Biochemist: The target is a DUF1307 domain-containing protein from Breznakia, possibly just one domain of it, and the design is a 66-residue minibinder.

Target: MIKKTDNIKKYTFYLLILIFLVSCDSASGEQICTMNTADKEIKEKVYYKDEEIIKREVITKYLNRNDEDIHGLKKDLEANYEQALKDIPYITVNITIENDVVIVSEIIEYNEKSINIISPSVSFLKREEYINKLQKRGYNCD

Starting design: SEREEILEAIYEEVREIDLTDNAGLDAILEKHLGPLSRKLDALVVQSPSMANPEEFVDALEDILDQ

Modelled complex:
């Protein structure tokens, strides 16, 4: 009897290895967490590479404010962010008003230069740990 | 513990202000933590995008655990 079975297992094994090699690209992804309170709607997109957080994009909508308060809120937020961000270039903030809602868009970048400035906890670097913390705080995460 | 008492005191004051009040947050942190508050600028900058005072204090606790 010839050893056809051994050759078939060998080729199956090589095909499985080849599939894994094709799938060995850097594992990058994103995960979305949301939170709704009486006065805020928060959508946070967590970008990660190899299970480490590399960027967070946070959109916060301030709800249930009258028209006079909306413009005051935007002005106050702009003044606070302008002062606070002069020494923190790894955080970008954009504040707009759309349909009488103040929208704060914040981008936080995580890298070797920024980590000691913007993420004081190592646990913020690990996607699973950070997502679990958000879920314990009441966020709904994908 | 003394750290837990400090965090509780900070929480009680933070819950009384808007998280968009960066100057108020800075003052509360300086009052309870003194010079250590100078390391917390990034936390305060991120506070307007936090859901509630509990999230702020939880993030602060993570910093203090380092």
């Amino acid at each position: 009897m010839i050893k056809k079975t051994d050759n078939i297992k060998k080729y199956t094994f090589y095909l499985l290895i080849l599939i894994f090699l094709v799938s060995c690209d850097s594992a990058s992804g994103e995960q979305i967490c949301t939170m709704n309170t009486a006065d805020k709607e928060i959508k946070e997109k967590v970008y990660y590479k190899d299970e480490e957080i590399i960027k967070r994009e946070v959109i916060t909508k301030y709800l249930n404010r009258n028209d006079e308060d909306i413009h005051g809120l935007k002005k106050d937020l702009e003044a606070n962010y302008e002062q606070a961000l002069k020494d923190i270039p790894y955080i970008t903030v954009n504040i707009t008003i759309e349909n009488d809602v103040v929208i704060v868009s914040e981008i936080i970048e995580y890298n070797e230069k920024s980590i000691n400035i913007i993420s004081p906890s190592v646990s913020f670097l690990k996607r699973e740990e950070y997502i679990n913390k958000l879920q314990k705080r009441g966020y709904n995460c994908d | 513990s003394e750290r837990e008492e400090i965090l509780e005191a900070i929480y009680e004051e933070v819950r009384e202000i808007d998280l968009t009040d960066n100057a108020g947050l800075d003052a509360i942190l300086e009052k309870h933590l003194g010079p250590l508050s100078r390391k917390l600028d990034a936390l305060v900058v991120q506070s307007p995008s936090m859901a509630n005072p509990e999230e702020f204090v939880d993030a602060l606790e993570d910093i203090l655990d380092q």

How does the binder sit?

Structural biologist: Every structure and binding effect here is a prediction, and none is measured. The binder's third helix, from Ala42 to Ser49, lies against a largely hydrophobic patch that includes target Leu77, Tyr81 and Ile91. Its fourth helix presents acidic side chains to target Lys133 and Arg137, while a loop carrying Asp18 and Thr20 reaches target Tyr62 and Arg65. Each candidate is compared with its parent, the best design up to that point.

Biochemist: After the P48A mutation, does binding go down?

Structural biologist: Yes, it is predicted to fall sharply. Pro48, in the binder's third helix, rests against target Leu77 and Tyr81 and makes a backbone hydrogen bond to Tyr62. With alanine there is no reliable placement of the binder, so the cause is unclear. The starting design remains the parent.

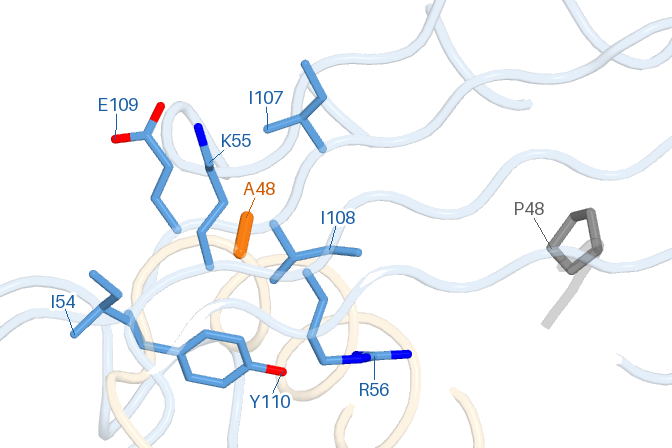
P48A laid onto the parent's pose, with the old side chain gray, the new one orange and target residues, including Arg56 and Ile108, blue. Throughout, dashed lines are the polar contacts of just the one model drawn; the description keeps to bonds found in a majority of the models.

Biochemist: Is the V45A variant a worse binder than the parent?

Structural biologist: Yes, it is predicted to be worse, and its pose is uncertain. Val45, on the same helix, nestles among target Tyr81, Ala84, Leu85 and Ile91. Alanine has two fewer methyl groups and probably leaves that greasy hollow underfilled.

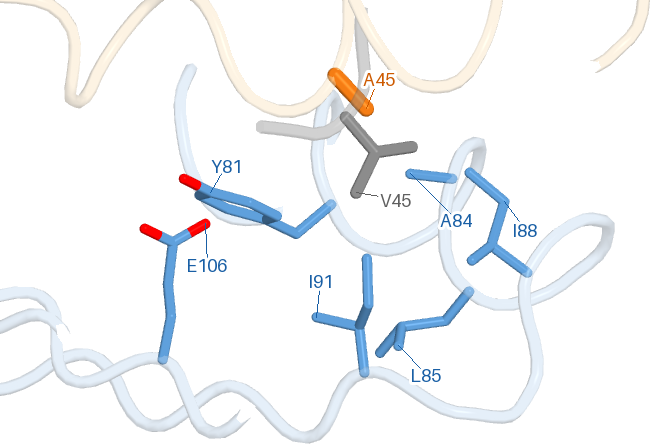
V45A with target Tyr81, Ala84, Leu85 and Ile91.

Biochemist: Can I order A59Q without worrying about losing binding?

Structural biologist: Yes, predicted binding holds steady. Ala59, in the fourth helix, only grazes target Arg137, and glutamine just brushes Arg137 and Ser121. Binder Asp62 gains a salt bridge to that arginine while Asp58 stops packing against it. With no net gain, the parent stays.

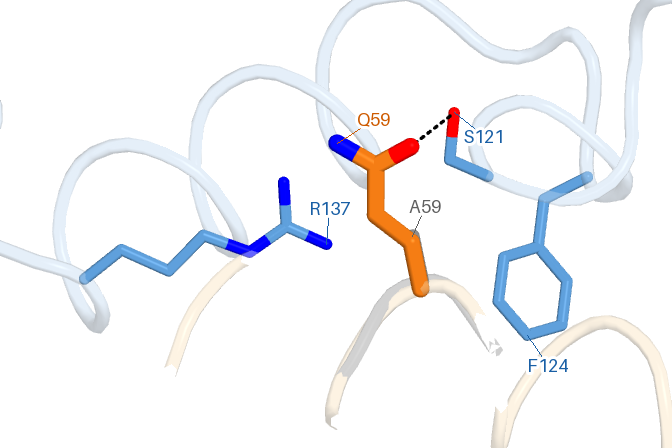
A59Q with target Ser121, Phe124 and Arg137.

Biochemist: Is D62N likely to harm binding?

Structural biologist: Yes, it is expected to, and the complex no longer settles into a clear pose. Asp62, in the fourth helix, forms a salt bridge with target Lys133. Asparagine is similar in size but neutral, which suggests that the charge matters.

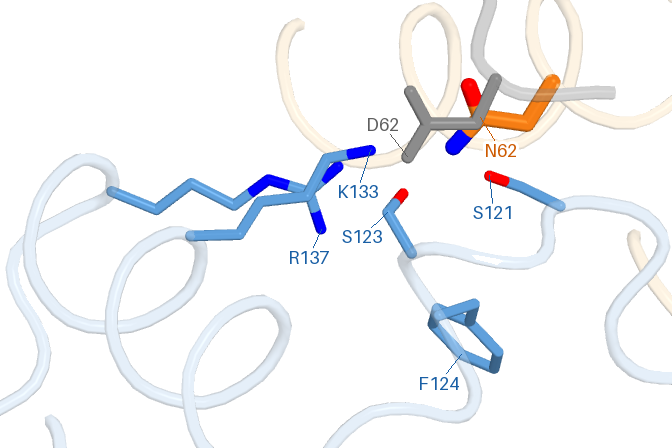
D62N with target Phe124, Lys133 and Arg137.

Biochemist: Does binding drop with A42I?

Structural biologist: No, the modelled binding goes up. Ala42, in the third helix, touches target Ile118, whereas isoleucine reaches Ile88. A larger hydrophobic group plausibly suits this isoleucine-rich edge, even though binder Thr20 loses its contact with target Leu77. The A42I design becomes the parent.

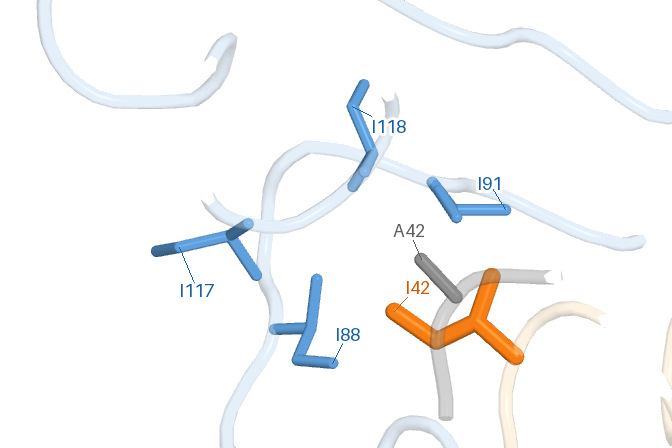
A42I with target Ile88, Ile91, Ile117 and Ile118.

Biochemist: Does the L19Y variant bind less well than this parent?

Structural biologist: Yes, it is predicted to be far worse, with no trustworthy pose. Binder Leu19 sits in a loop and hardly meets target Lys40, so lost contacts don't explain the result. The bulkier ring might disturb the loop that positions Asp18 and Thr20.

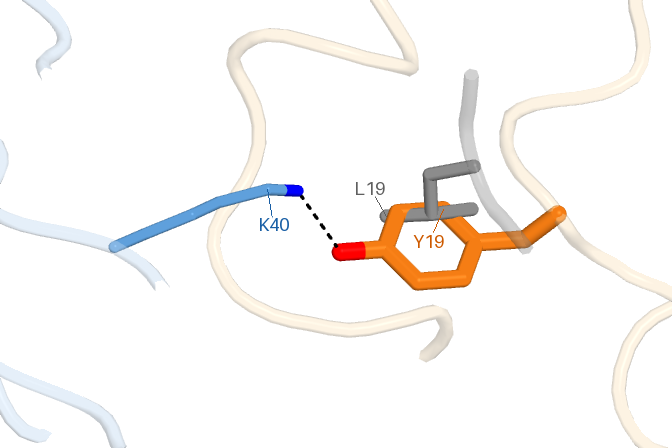
L19Y with target Lys40.

Biochemist: Could I order Q66R and keep the binding?

Structural biologist: No, expect a steep drop. Gln66, the binder's C-terminal residue, lies against target Pro120 and Ser121, and the arginine variant cannot be placed with confidence. A long, positive side chain may be unwelcome so near target Lys133.

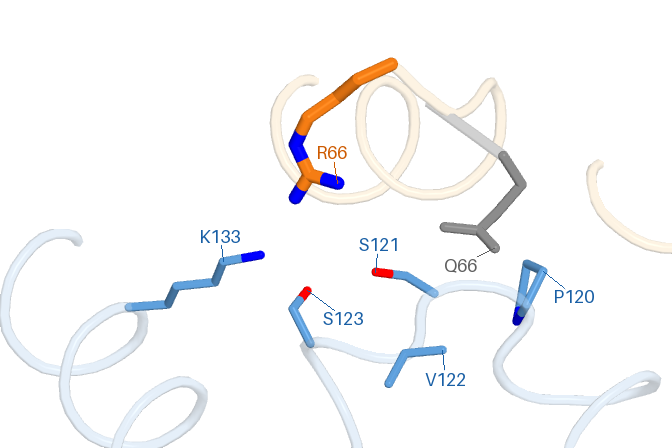
Q66R laid onto the parent's pose, with target Pro120, Ser121 and Lys133.

Biochemist: Would D58W be harmful?

Structural biologist: Yes, the predicted harm is large. Asp58, in the fourth helix, both packs against target Arg137 and pairs with its charge. Tryptophan can stack on arginine in principle, but no dependable pose emerges here. Losing the acid, adding the bulk or both could be responsible.

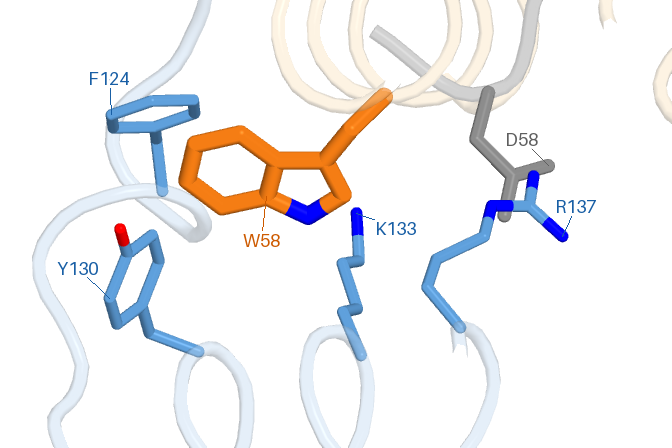
D58W with target Phe124, Tyr130, Lys133 and Arg137.

Biochemist: After E55I, is binding weaker?

Structural biologist: Yes, much weaker in the prediction, and the pose is unresolved. Glu55, also in the fourth helix, lies along target Arg137 and Tyr139, with a salt bridge to the first and a hydrogen bond to the second. Isoleucine can make neither bond, which probably accounts for the loss.

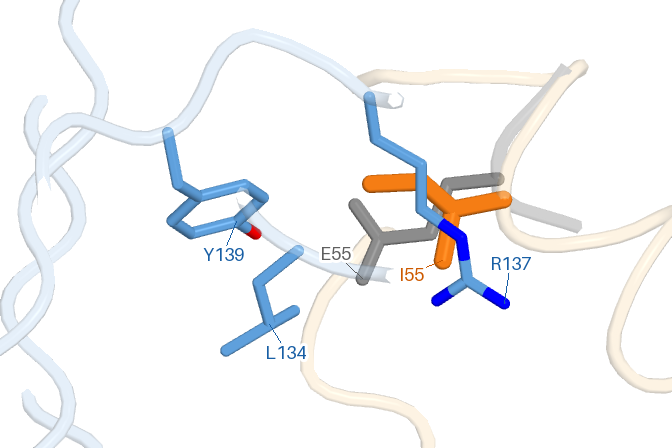
E55I laid onto the parent's pose, with target Leu134, Arg137 and Tyr139.

Biochemist: Is the S49K variant worse than the parent?

Structural biologist: Yes, far worse by computation. Ser49, in the third helix, hydrogen bonds to target Thr60 and Glu106 and has a backbone bond to Tyr62. Lysine might seem a natural partner for the glutamate, yet it yields no convincing pose. The site probably has room only for a small polar group.

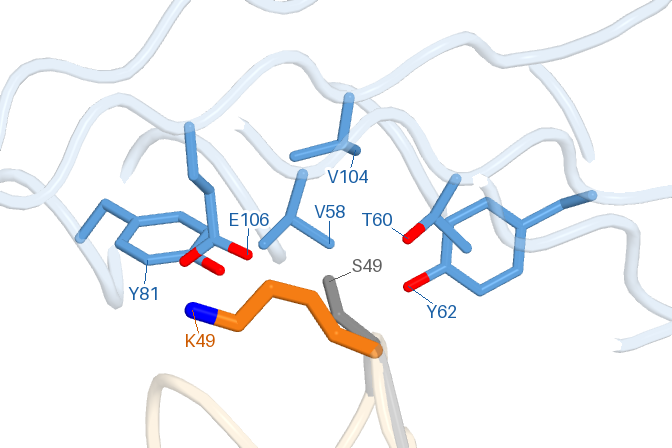
S49K with target Thr60, Tyr62 and Glu106, laid onto the parent's pose.

Biochemist: Can I order M50Q without risking binding?

Structural biologist: No, binding is predicted to drop heavily, and the binder's position becomes uncertain. Met50, in the loop after the third helix, hydrogen bonds to target Lys40 through its backbone. Glutamine could do the same, so that contact is no explanation. Methionine's hydrophobic side chain may help hold the loop in shape.

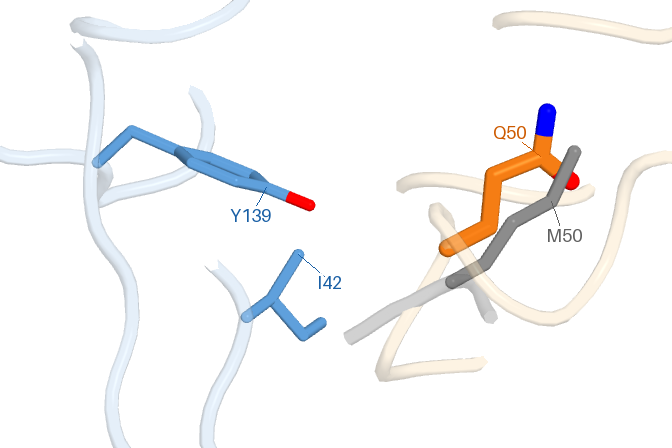
M50Q laid onto the parent's pose, with target Ile42 and Tyr139.

Biochemist: Is A59Q likely to be harmful on the A42I parent?

Structural biologist: No, here it is predicted to help. Ala59 skims target Phe124 and Arg137, and glutamine skims only Arg137. Farther away, binder Ile42 picks up target Ile91. That could reflect a subtle reseating, but the contacts at position 59 don't explain the gain. A42I/A59Q is now the parent.

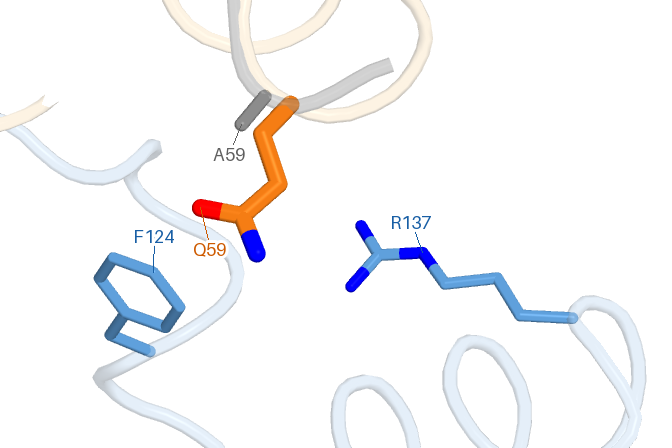
A59Q with target Phe124 and Arg137.

Biochemist: Does binding go down after Q46A?

Structural biologist: Yes, the computed loss is severe, and no firm pose remains. Gln46, in the third helix, hydrogen bonds to target Glu106. Alanine has neither the reach nor the amide, so it may leave both a gap and an acid short of a partner.

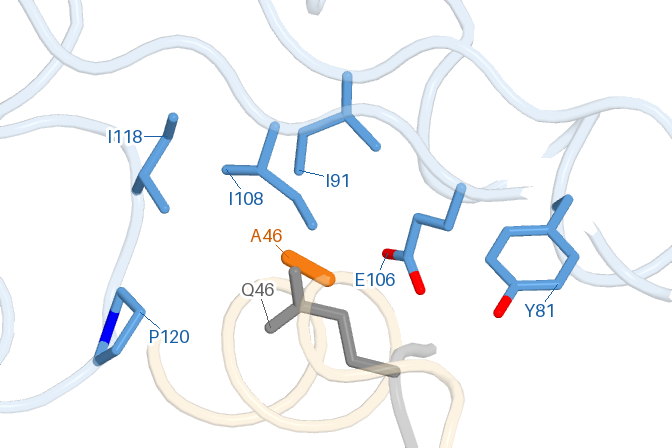
Q46A laid onto the parent's pose, with target Tyr81, Ile91, Glu106 and Ile108.

Biochemist: Is the E55D variant a poorer binder than the parent?

Structural biologist: Yes, it is predicted to be poorer. Aspartate still touches target Arg137, but gives up glutamate's salt bridge and both its packing and its hydrogen bond with Tyr139. Elsewhere, binder Pro48 gains packing on target Tyr62, and binder Ile42 loses target Ile91. Taken with the isoleucine result, this suggests that position 55 needs an acid and needs glutamate's extra carbon to deliver it.

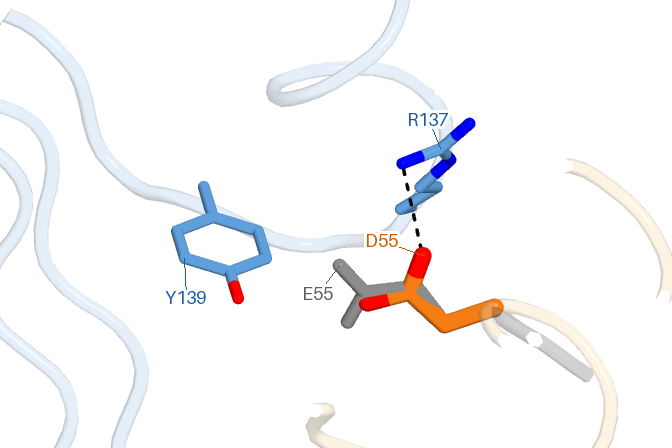
E55D with target Arg137 and Tyr139.

Biochemist: Can I order P48A on the A42I/A59Q parent without losing binding?

Structural biologist: Yes, predicted binding improves greatly. Alanine keeps the backbone hydrogen bond to target Tyr62 and rests against Tyr81, where this parent's proline leans on Leu77. Binder Ile42 lets go of target Ile91, so that contact appears dispensable.

The same mutation is strongly unfavorable in the starting design, so its effect seems to depend on Ile42, Gln59 or both. These candidates don't tell us which, and the contacts don't explain the reversal. A42I/P48A/A59Q becomes the parent.

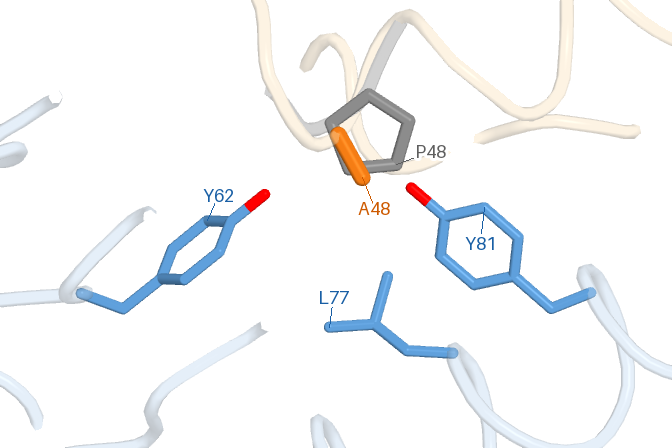
P48A with target Tyr62, Leu77 and Tyr81.

Biochemist: Is N22P likely to hurt binding?

Structural biologist: Yes, it is expected to hurt. Proline at this spot in the binder's second helix touches target Asn80, just as asparagine does, but other contacts shift. Binder Asp18 loses its salt bridge to target Arg65. Binder Ala48 leaves target Tyr81 and gains a backbone bond to Lys40, and binder Ser49 switches from target Glu106 to Thr60. Proline's constrained backbone may alter how the whole binder is seated.

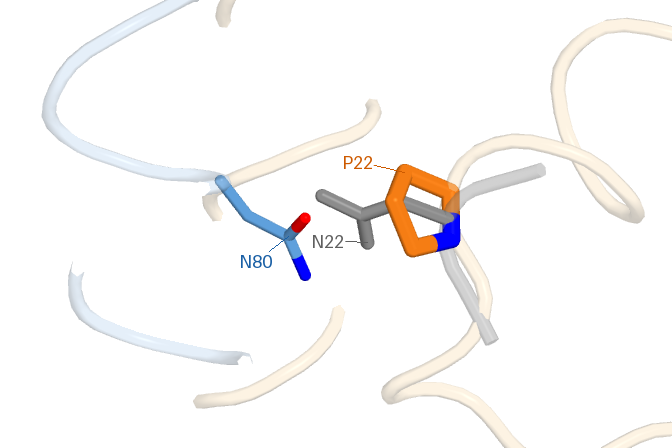
N22P with target Asn80.

Biochemist: After A48V, does binding decline?

Structural biologist: Yes, it declines in the model, despite added contacts. Valine keeps alanine's backbone bond to target Tyr62 and its contact with Tyr81, and also reaches Leu77. Binder Ser49 gains a hydrogen bond to target Thr60. With Ile42 and Gln59 present, alanine beats both valine and proline, perhaps because space is tight in this arrangement. Valine's branching also suits a helix less well.

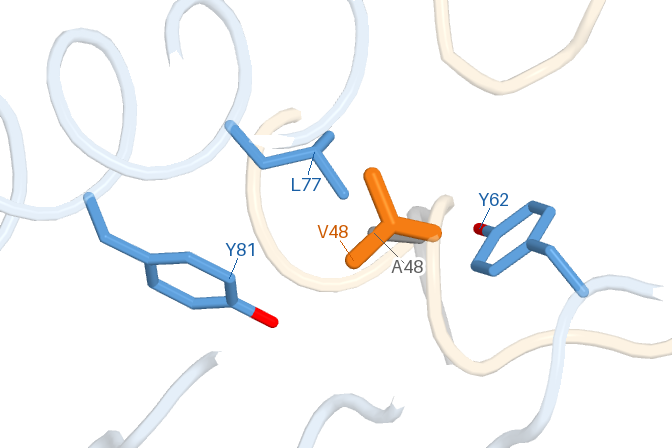
A48V with target Tyr62, Leu77 and Tyr81.

Biochemist: Is the D18Y variant worse than the parent?

Structural biologist: Yes, it is predicted to be much worse. Asp18, in the binder's loop, pairs with target Arg65, while tyrosine finds no lasting partner. Binder Thr20 comes away from target Tyr62 and Leu73, and binder Asn22 from target Asn80. Binder Lys39 instead meets target Ile117 and Ser119, hydrogen bonding to the serine's backbone. The binder appears to shift, with this loop lifting away.

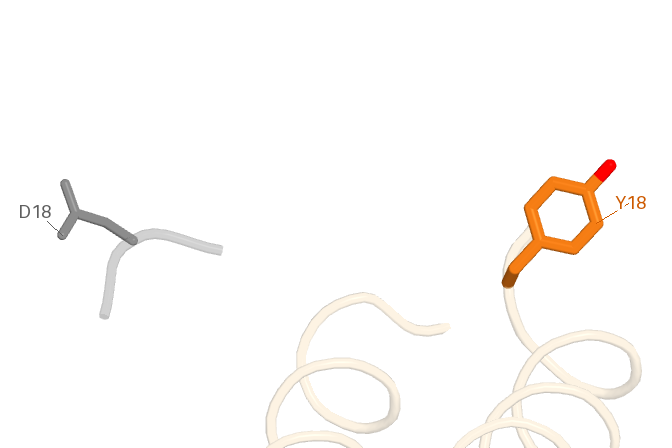
D18Y with the parent laid onto the variant's pose, and no target residue close enough to be drawn.

Biochemist: Can I order T20Q without worrying about binding?

Structural biologist: Yes, binding is expected to stay about level. Binder Thr20 sits snugly against target Tyr62, Leu73 and Leu77. Glutamine makes only glancing contact with those and with Lys40, Arg65 and Asn80, perhaps trading close packing for wider reach. Binder Asp18 also loses its salt bridge to Arg65, so the loss of that bridge alone may not explain D18Y. The parent is unchanged.

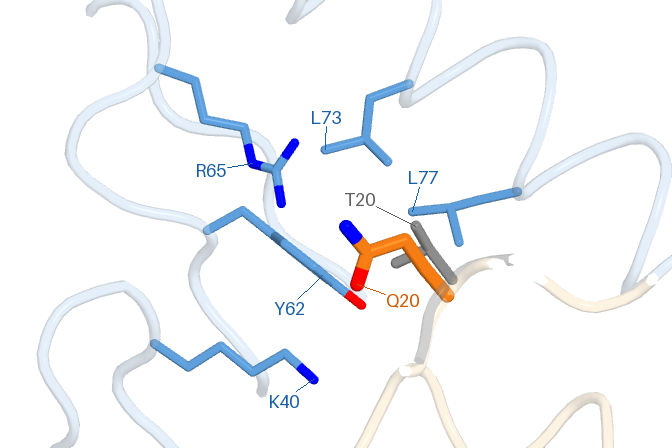
T20Q with target Lys40, Tyr62, Arg65, Leu73 and Leu77.

Biochemist: Which design comes out best overall?

Structural biologist: It is A42I/P48A/A59Q, which is predicted to bind far better than the starting design and has a confidently modelled interface.

Final design: SEREEILEAIYEEVREIDLTDNAGLDAILEKHLGPLSRKLDILVVQSASMANPEEFVDQLEDILDQ

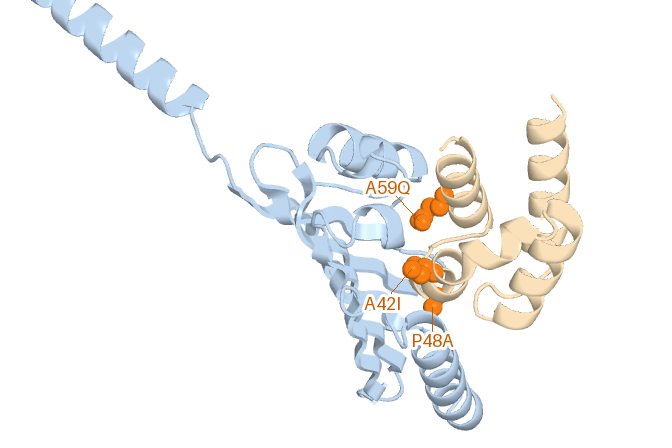
The whole final complex, with the target pale blue, the binder pale orange and the side chains that differ from the start as orange spheres.

Biochemist: So what does this target want from a binder?

Structural biologist: The predictions favor a closely fitted third helix. That means isoleucine at binder position 42 against target Ile88 and Ile118, and valine at 45 against Tyr81 and Ala84. Alanine at 48 is favored in the company of Ile42 and Gln59, so a mutation is worth reconsidering when its background changes. Binder Gln46 and Ser49 supply neutral hydrogen bond partners for target Glu106, and Met50 is best kept.

On the fourth helix, they favor acids facing target Lys133 and Arg137: aspartate at 58 and 62, and glutamate at 55, long enough to bond with Tyr139 too. At the edges, they favor keeping binder Asp18, Leu19, Asn22 and Gln66, while position 20 accepts threonine or glutamine.

They argue against shortening the side chains at 45, 46 or 55, removing the fourth helix's interface charges, and putting aromatic rings at 18, 19 or 58. Lysine at 49, arginine at 66, proline at 22 and valine in place of alanine at 48 are also best avoided.